The target is a pyocin activator PrtN family protein from Neisseria.

Target sequence: MTTLPTHQRLLLIYGSTHIPLEKAIADWMPHINEHTARRRAKTQTLPWPVINSEPSQKTSMFVSISAIAEWLDKQEDEAKKEWQKMNH

Starting nanobody, numbered sequentially along the chain: EVQLVESGGGLVQAGDSLRLSCTASGRTFSDFRMAWFRQAPGKEREFVSVIVSSGGITDYADSVRGRFSISADSAKNTVYLQMNSLKPEDTAVYYCAVYDERRKYTFSPLDSLLHWGQGTQVTVSS

Predicted complex (target, then binder):
């Protein structure tokens, strides 16, 4: 089994340090529609900080790979703790 | 199909340097996403270094940071790993890998996301 920390895995997968919000939602929160995702991005209520580099442009929202990696690690850690609690 | 050819491995002494090369062929890549991994006897294959965006973004495992340097010549589809201040703990088969964009974004095991070379042996004697 190959060991690779989450950040470096996402870097290989995406080829960049940041990805468009649309791609982050499609890959990690596919149950959220585009309108809901954009609304939550503007109010900063998604699980990742959203960067809006050019507010006047129609596709200007990005999410860092670091934020996604940190979120994934936290989700796994929380799931492990809850599982352990329920299964002693 | 994608072909990866590694070269530059060998037997050296602690403190020596080696430069590994890996050339990819058989496909046009839209982005440059290549990495080095290594596998020591009896251990799992581990990440060493990665380069993406034609050398604009690099990263390293903590165990090699400051000693190893990754670079690329995108015109030749070739990635290099410069290994300085080698230690016996660096002894391993070194594998070049390239991300296969046809496999898309998945939680699949890393081995299924990458094309792997055959490996080149690096042995560092004390």
């Amino acid at each position: 089994m190959t060991t690779l920390p989450t950040h470096q895995r996402l870097l290989l997968i995406y080829g960049s340090t940041h990805i468009p919000l649309e791609k982050a939602i499609a890959d990690w929160m596919p149950h959220i529609n585009e309108h809901t995702a954009r609304r939550r991005a503007k109010t900063q209520t998604l699980p990742w900080p959203v960067i809006n580099s050019e507010p006047s442009q129609k596709t200007s929202m990005f999410v860092s790979i670091s934020a996604i990696a940190e979120w994934l690690d936290k989700q796994e850690d929380e799931a492990k703790k809850e599982w352990q609690k329920m299964n002693h | 199909e994608v072909q990866l050819v590694e070269s530059g491995g060998g037997l050296v002494q602690a403190g020596d340097s080696l430069r590994l090369s890996c050339t990819a062929s058989g496909r046009t890549f839209s982005d440059f996403r290549m990495a080095w991994f290594r596998q020591a006897p009896g251990k799992e294959r581990e990440f060493v270094s990665v380069i993406v965006s034609s050398g604009g973004i690099t990263d390293y495992a903590d165990s090699v940071r400051g000693r190893f340097s990754i670079s690329a010549d995108s015109a030749k589809n070739t990635v290099y790993l410069q290994m300085n201040s080698l230690k016996p703990e660096d002894t391993a088969v070194y594998y070049c890998a390239v991300y296969d964009e046809r496999r898309k974004y998945t939680f699949s095991p890393l081995d299924s996301l990458l094309h792997w070379g055959q490996g080149t042996q690096v042995t560092v004697s004390s």

Every structure and outcome here is a computed prediction, untested by experiment.

## Trial 1

Do Y99D and L113P compromise binding relative to the starting design, our baseline? Yes, predicted binding suffers. In CDR3, D99 gains a salt bridge to target R9, but both changed residues give up packing on target I13. Binder L110 and D111 also leave target L4 and T2. The new charge pair apparently cannot repay these losses.

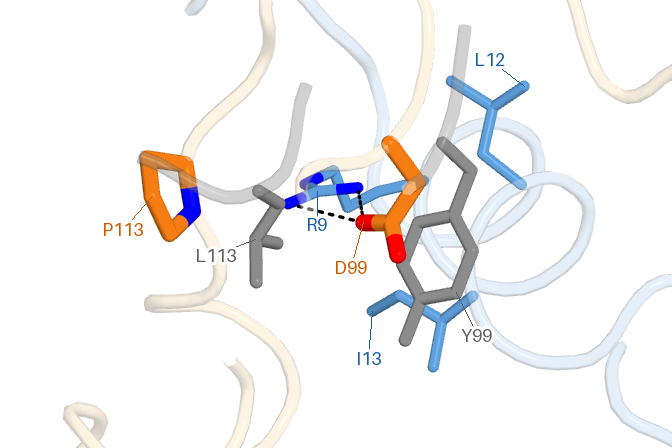
Y99D and L113P near target R9, L12 and I13, with old side chains gray, new ones orange and target residues blue. Here and below, any dashes link polar atoms that lie close in one sampled model; some don't hold up in repeat predictions, and the text doesn't count them.

## Trial 2

Do D59T, P109I and L114P help or hurt? They are predicted to hurt badly, leaving no reliable pose. CDR2's D59 hydrogen-bonds to target Q8, while the two CDR3 residues only graze the target. Threonine may lose that bond, or moving a proline may reshape CDR3.

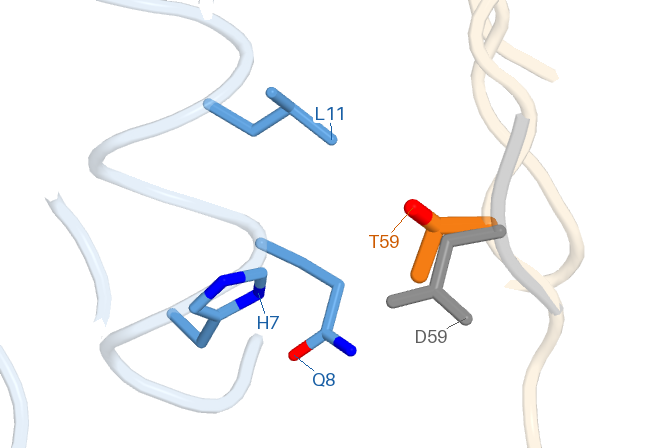
D59T laid onto the baseline pose, near target H7, Q8 and L11.

## Trial 3

Does the D59E, Y99E, S108Y variant hold the target more tightly? Seemingly not; its predicted grip loosens. E59 keeps the bond to target Q8 and Y108 reaches target L72, but the pose shifts. Binder E99 and V50 both lose target L12, suggesting that covering this leucine matters.

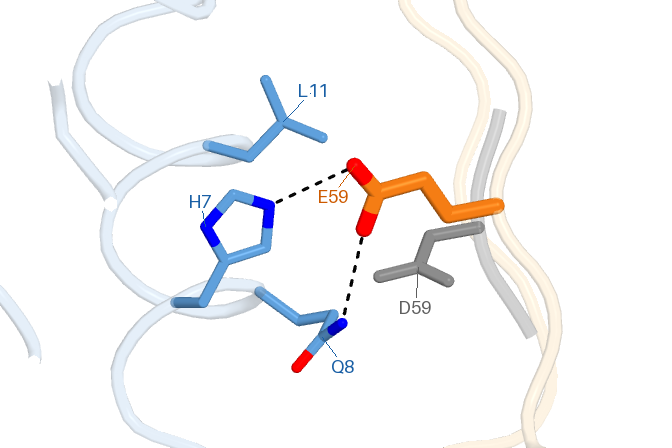
D59E near target H7, Q8 and L11.

## Trial 4

Would R33S, Y99W and D111Q alter binding? Yes, it is expected to be far weaker, and the complex cannot be placed with confidence. CDR1's R33 hydrogen-bonds to the backbone of target L12 and I13, a reach serine probably lacks. The other changes could also disturb contacts with those residues and target T2.

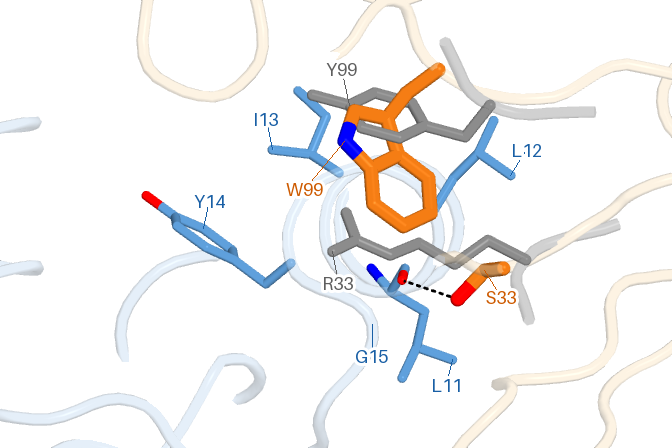
R33S and Y99W near target L11 through G15.

## Trial 5

Do D59W, Y99I and L113Y compromise binding? Yes, severely in the prediction, with no convincing pose. Tryptophan replaces the small polar partner of target Q8, and two side chains resting on target I13 change shape. Crowding is plausible, but no single change can be blamed.

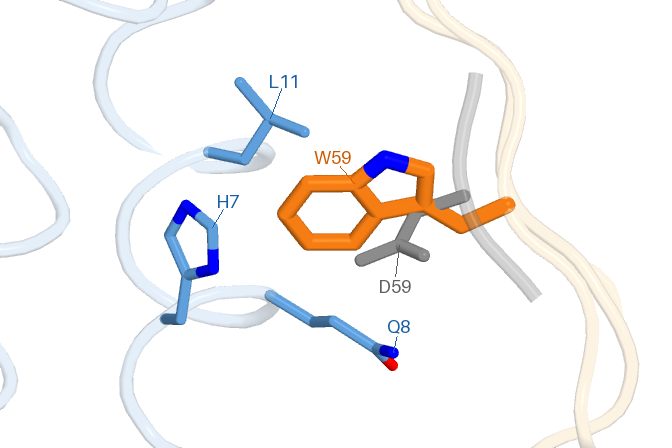
D59W near target H7, Q8 and L11.

## Trial 6

Do Y99F and S108V help or hurt? Neither; predicted binding stays about level. F99 packs on target L12 and I13 as tyrosine does, so the hydroxyl appears dispensable. Binder position 108 only brushes target R9 either way.

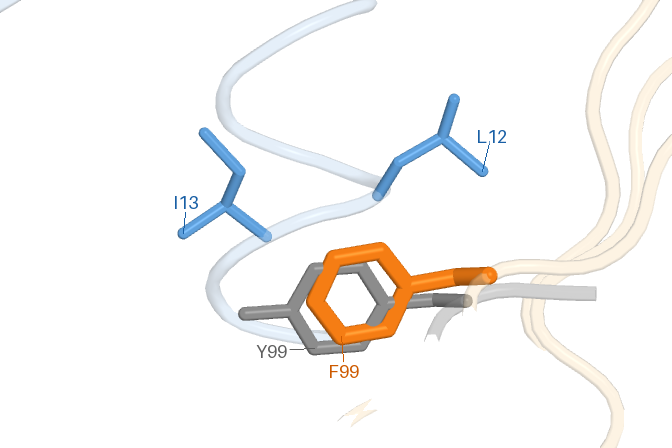
Y99F beside target L12 and I13.

## Trial 7

Does the Y105W, S108N variant grip more tightly? Seemingly not; its modelled grip stays similar. In CDR3, W105 adds packing on target I13 and W28, while N108 loses serine's faint contact with target R9. The contacts do not explain why the extra packing brings no gain.

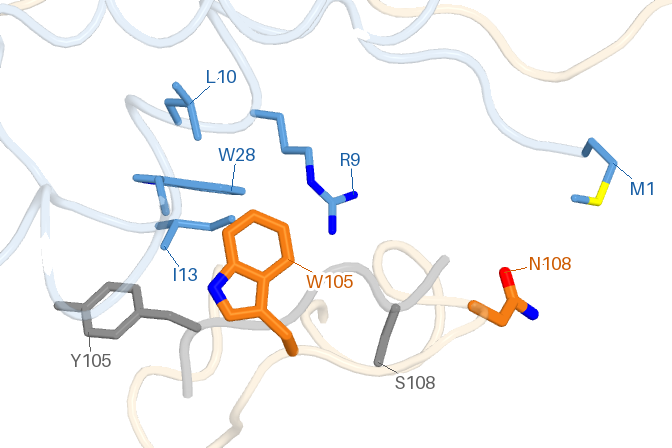
Y105W and S108N near target R9, I13 and W28, with the old binder laid onto the new pose.

## Trial 8

Would I57Q, P109Q and L114Q make a difference? Yes, binding is predicted to weaken. CDR2's Q57 keeps target L11 and T17 but loses S16, and Q114 slips off target L12. Binder L110 and D111 again release target L4 and T2. Polar glutamines may fit these spots less snugly.

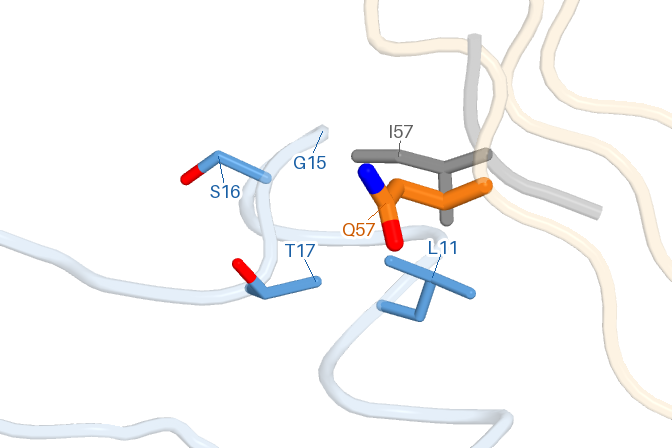
I57Q near target L11, G15, S16 and T17.

## Trial 9

Do V52D and Y105L compromise binding? Yes, the computed loss is large, and no dependable pose emerges. CDR2's V52 rests on target G15, whereas binder Y105 has no steady contact. Burying a charge against glycine is the likelier problem, though it is not tested alone.

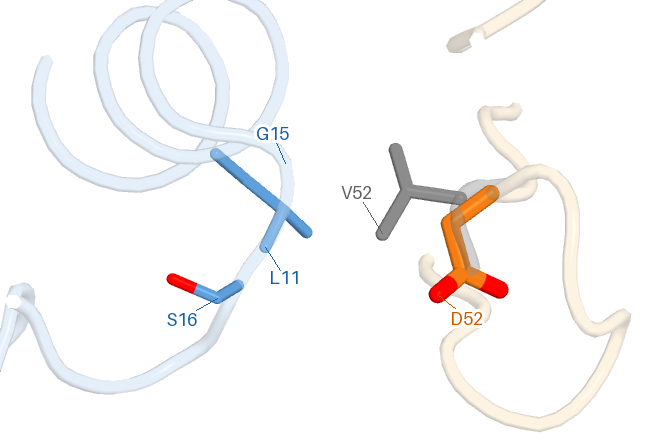
V52D laid onto the baseline pose, near target L11, G15 and S16.

## Trial 10

Do G55R and T106V help or hurt? They help predicted binding, and both enter the baseline. Where CDR2's glycine has no steady contact, R55 hydrogen-bonds to the backbone of target G15 and packs on S16. In CDR3, swapping threonine's hydroxyl for a methyl turns a light touch on target I13 into packing on I13 and W28. Either gain may offset the loss of binder D59's packing on target Q8 and binder D111's bond to target T2.

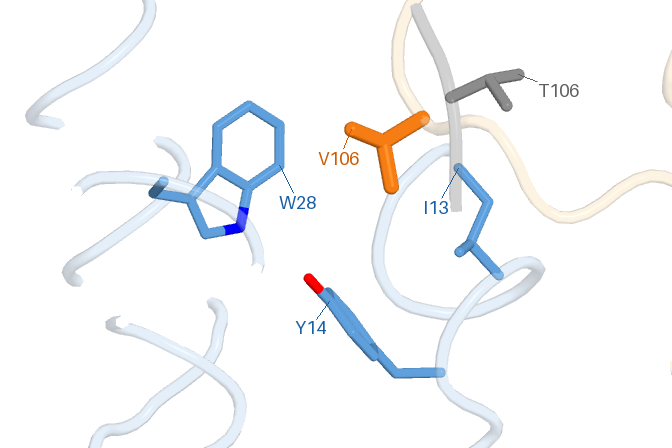
T106V near target I13, Y14 and W28.

## Trial 11

Does the P109W, D111H variant hold on more tightly? Seemingly not; its computed grip loosens. Only faint contacts with target R9 and T2 disappear, which explains little. Losing the rigid proline might unsettle CDR3.

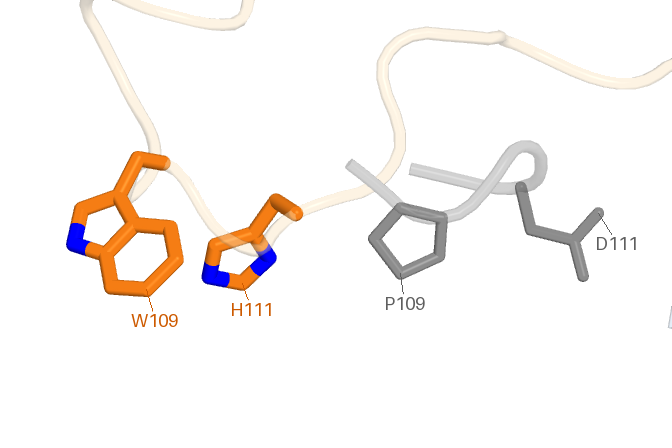
P109W and D111H, with the old binder laid onto the new pose and no target residue close enough to draw.

## Trial 12

Would M34L, V52H and D59T alter binding? Yes, it is predicted to be much weaker, with no trustworthy pose. Binder M34 only skims target L12, but V52 packs on target L11 and G15, where histidine may be too bulky. Threonine again puts the bond to target Q8 at risk.

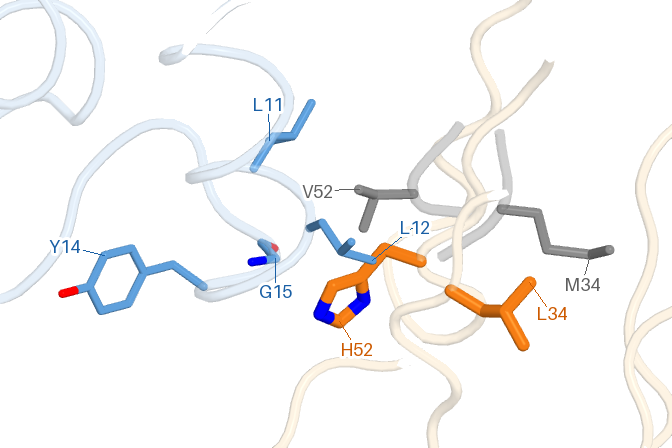
V52H and M34L near target L11, L12, Y14 and G15.

## Trial 13

Do R103I, S108V and L110N compromise binding? No, predicted binding improves, and all three join the baseline. N110 keeps leucine's packing on target T2 and L4, and its amide adds hydrogen bonds to R9 and the backbone of T2. Binder E44 and D111 gain bonds to target T3 and T2, respectively. I103 makes no steady contact and V108 keeps an existing backbone bond to target R9, so N110 is the probable, unproven source.

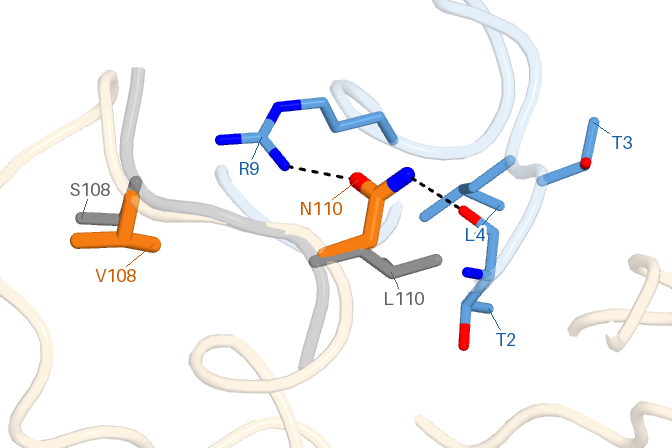
L110N and S108V near target T2, T3, L4 and R9.

## Trial 14

Do R33K and N110H help or hurt? They hurt predicted binding greatly. K33 keeps target L12 but loses I13 and G15, perhaps because lysine lacks arginine's broad hydrogen-bonding tip. H110 still packs but loses the bonds to target T2 and R9. Framework contacts with target M1 through T3 also thin out.

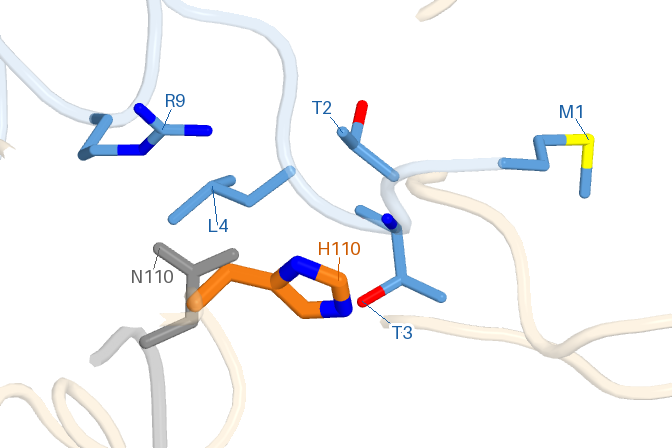
N110H near target M1 through L4 and R9.

## Trial 15

Does the Y99F, N110Q variant grip more tightly? Seemingly not; its predicted grip slackens. F99 packs as in trial 6, which points suspicion at Q110. This longer amide bonds to the backbone of target L4 instead of T2 and R9. Binder E44 and R45 also lose target M1, and binder V106 loses its backbone bond to target R9.

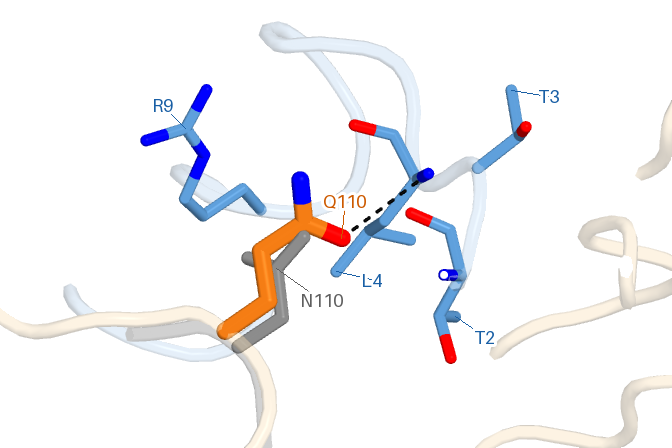
N110Q near target T2, T3, L4 and R9.

## Trial 16

Would R33F and R55D make a difference? Yes, binding is expected to be far weaker, and no credible pose remains. Both arginines hydrogen-bond to the target backbone, R33 at L12 and I13, and R55 at G15. Neither phenylalanine nor aspartate can normally donate such bonds, which may explain the loss.

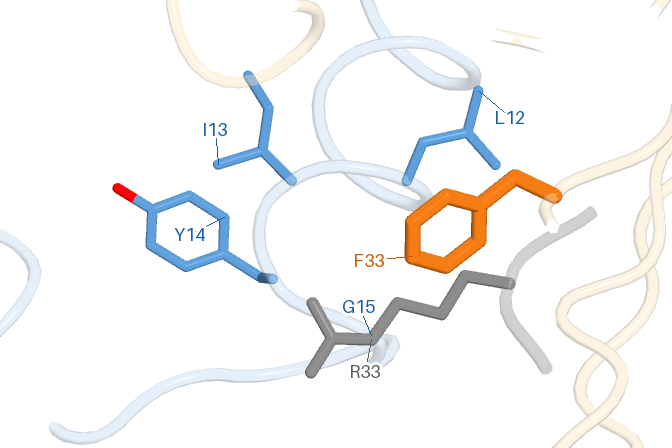
R33F near target L12 through G15.

## What the target favors

The best design comes from trial 13 and carries G55R, R103I, T106V, S108V and L110N. Its predicted binding is far better than the start's, with moderate confidence in the interface.

Final sequence: EVQLVESGGGLVQAGDSLRLSCTASGRTFSDFRMAWFRQAPGKEREFVSVIVSSRGITDYADSVRGRFSISADSAKNTVYLQMNSLKPEDTAVYYCAVYDERIKYVFVPNDSLLHWGQGTQVTVSS

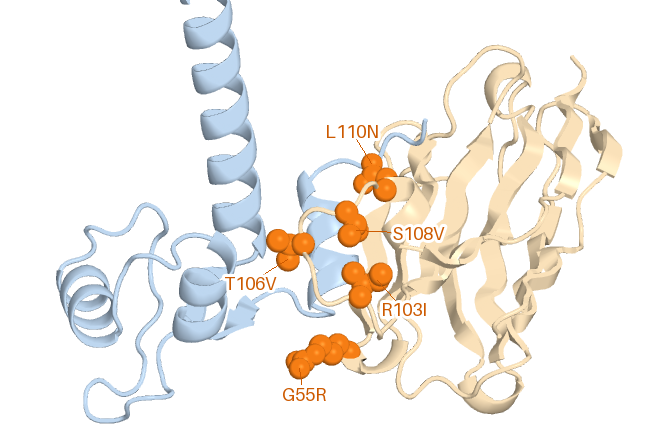
The final complex, with the target pale blue, the binder pale orange and changed side chains as orange spheres.

The predictions favor arginines at binder positions 33 and 55, donating hydrogen bonds to the target backbone at L12, I13 and G15. They favor nonpolar cover for the target's hydrophobic face: tyrosine or phenylalanine at binder 99 on L12 and I13, valine at 106 on I13 and W28, and V52 and I57 around target L11 and G15. Short polar side chains suit binder 59 (aspartate, facing target Q8) and 110 (asparagine, bridging target T2 and R9). Framework residues F37, E44, R45 and F47, never varied here, hold the target's N-terminus.

The predictions disfavor replacing R33 or D59, putting charge or bulk at binder 52, an acid at 99, or histidine or glutamine at 110. Because the changes come in groups, these preferences remain inferences.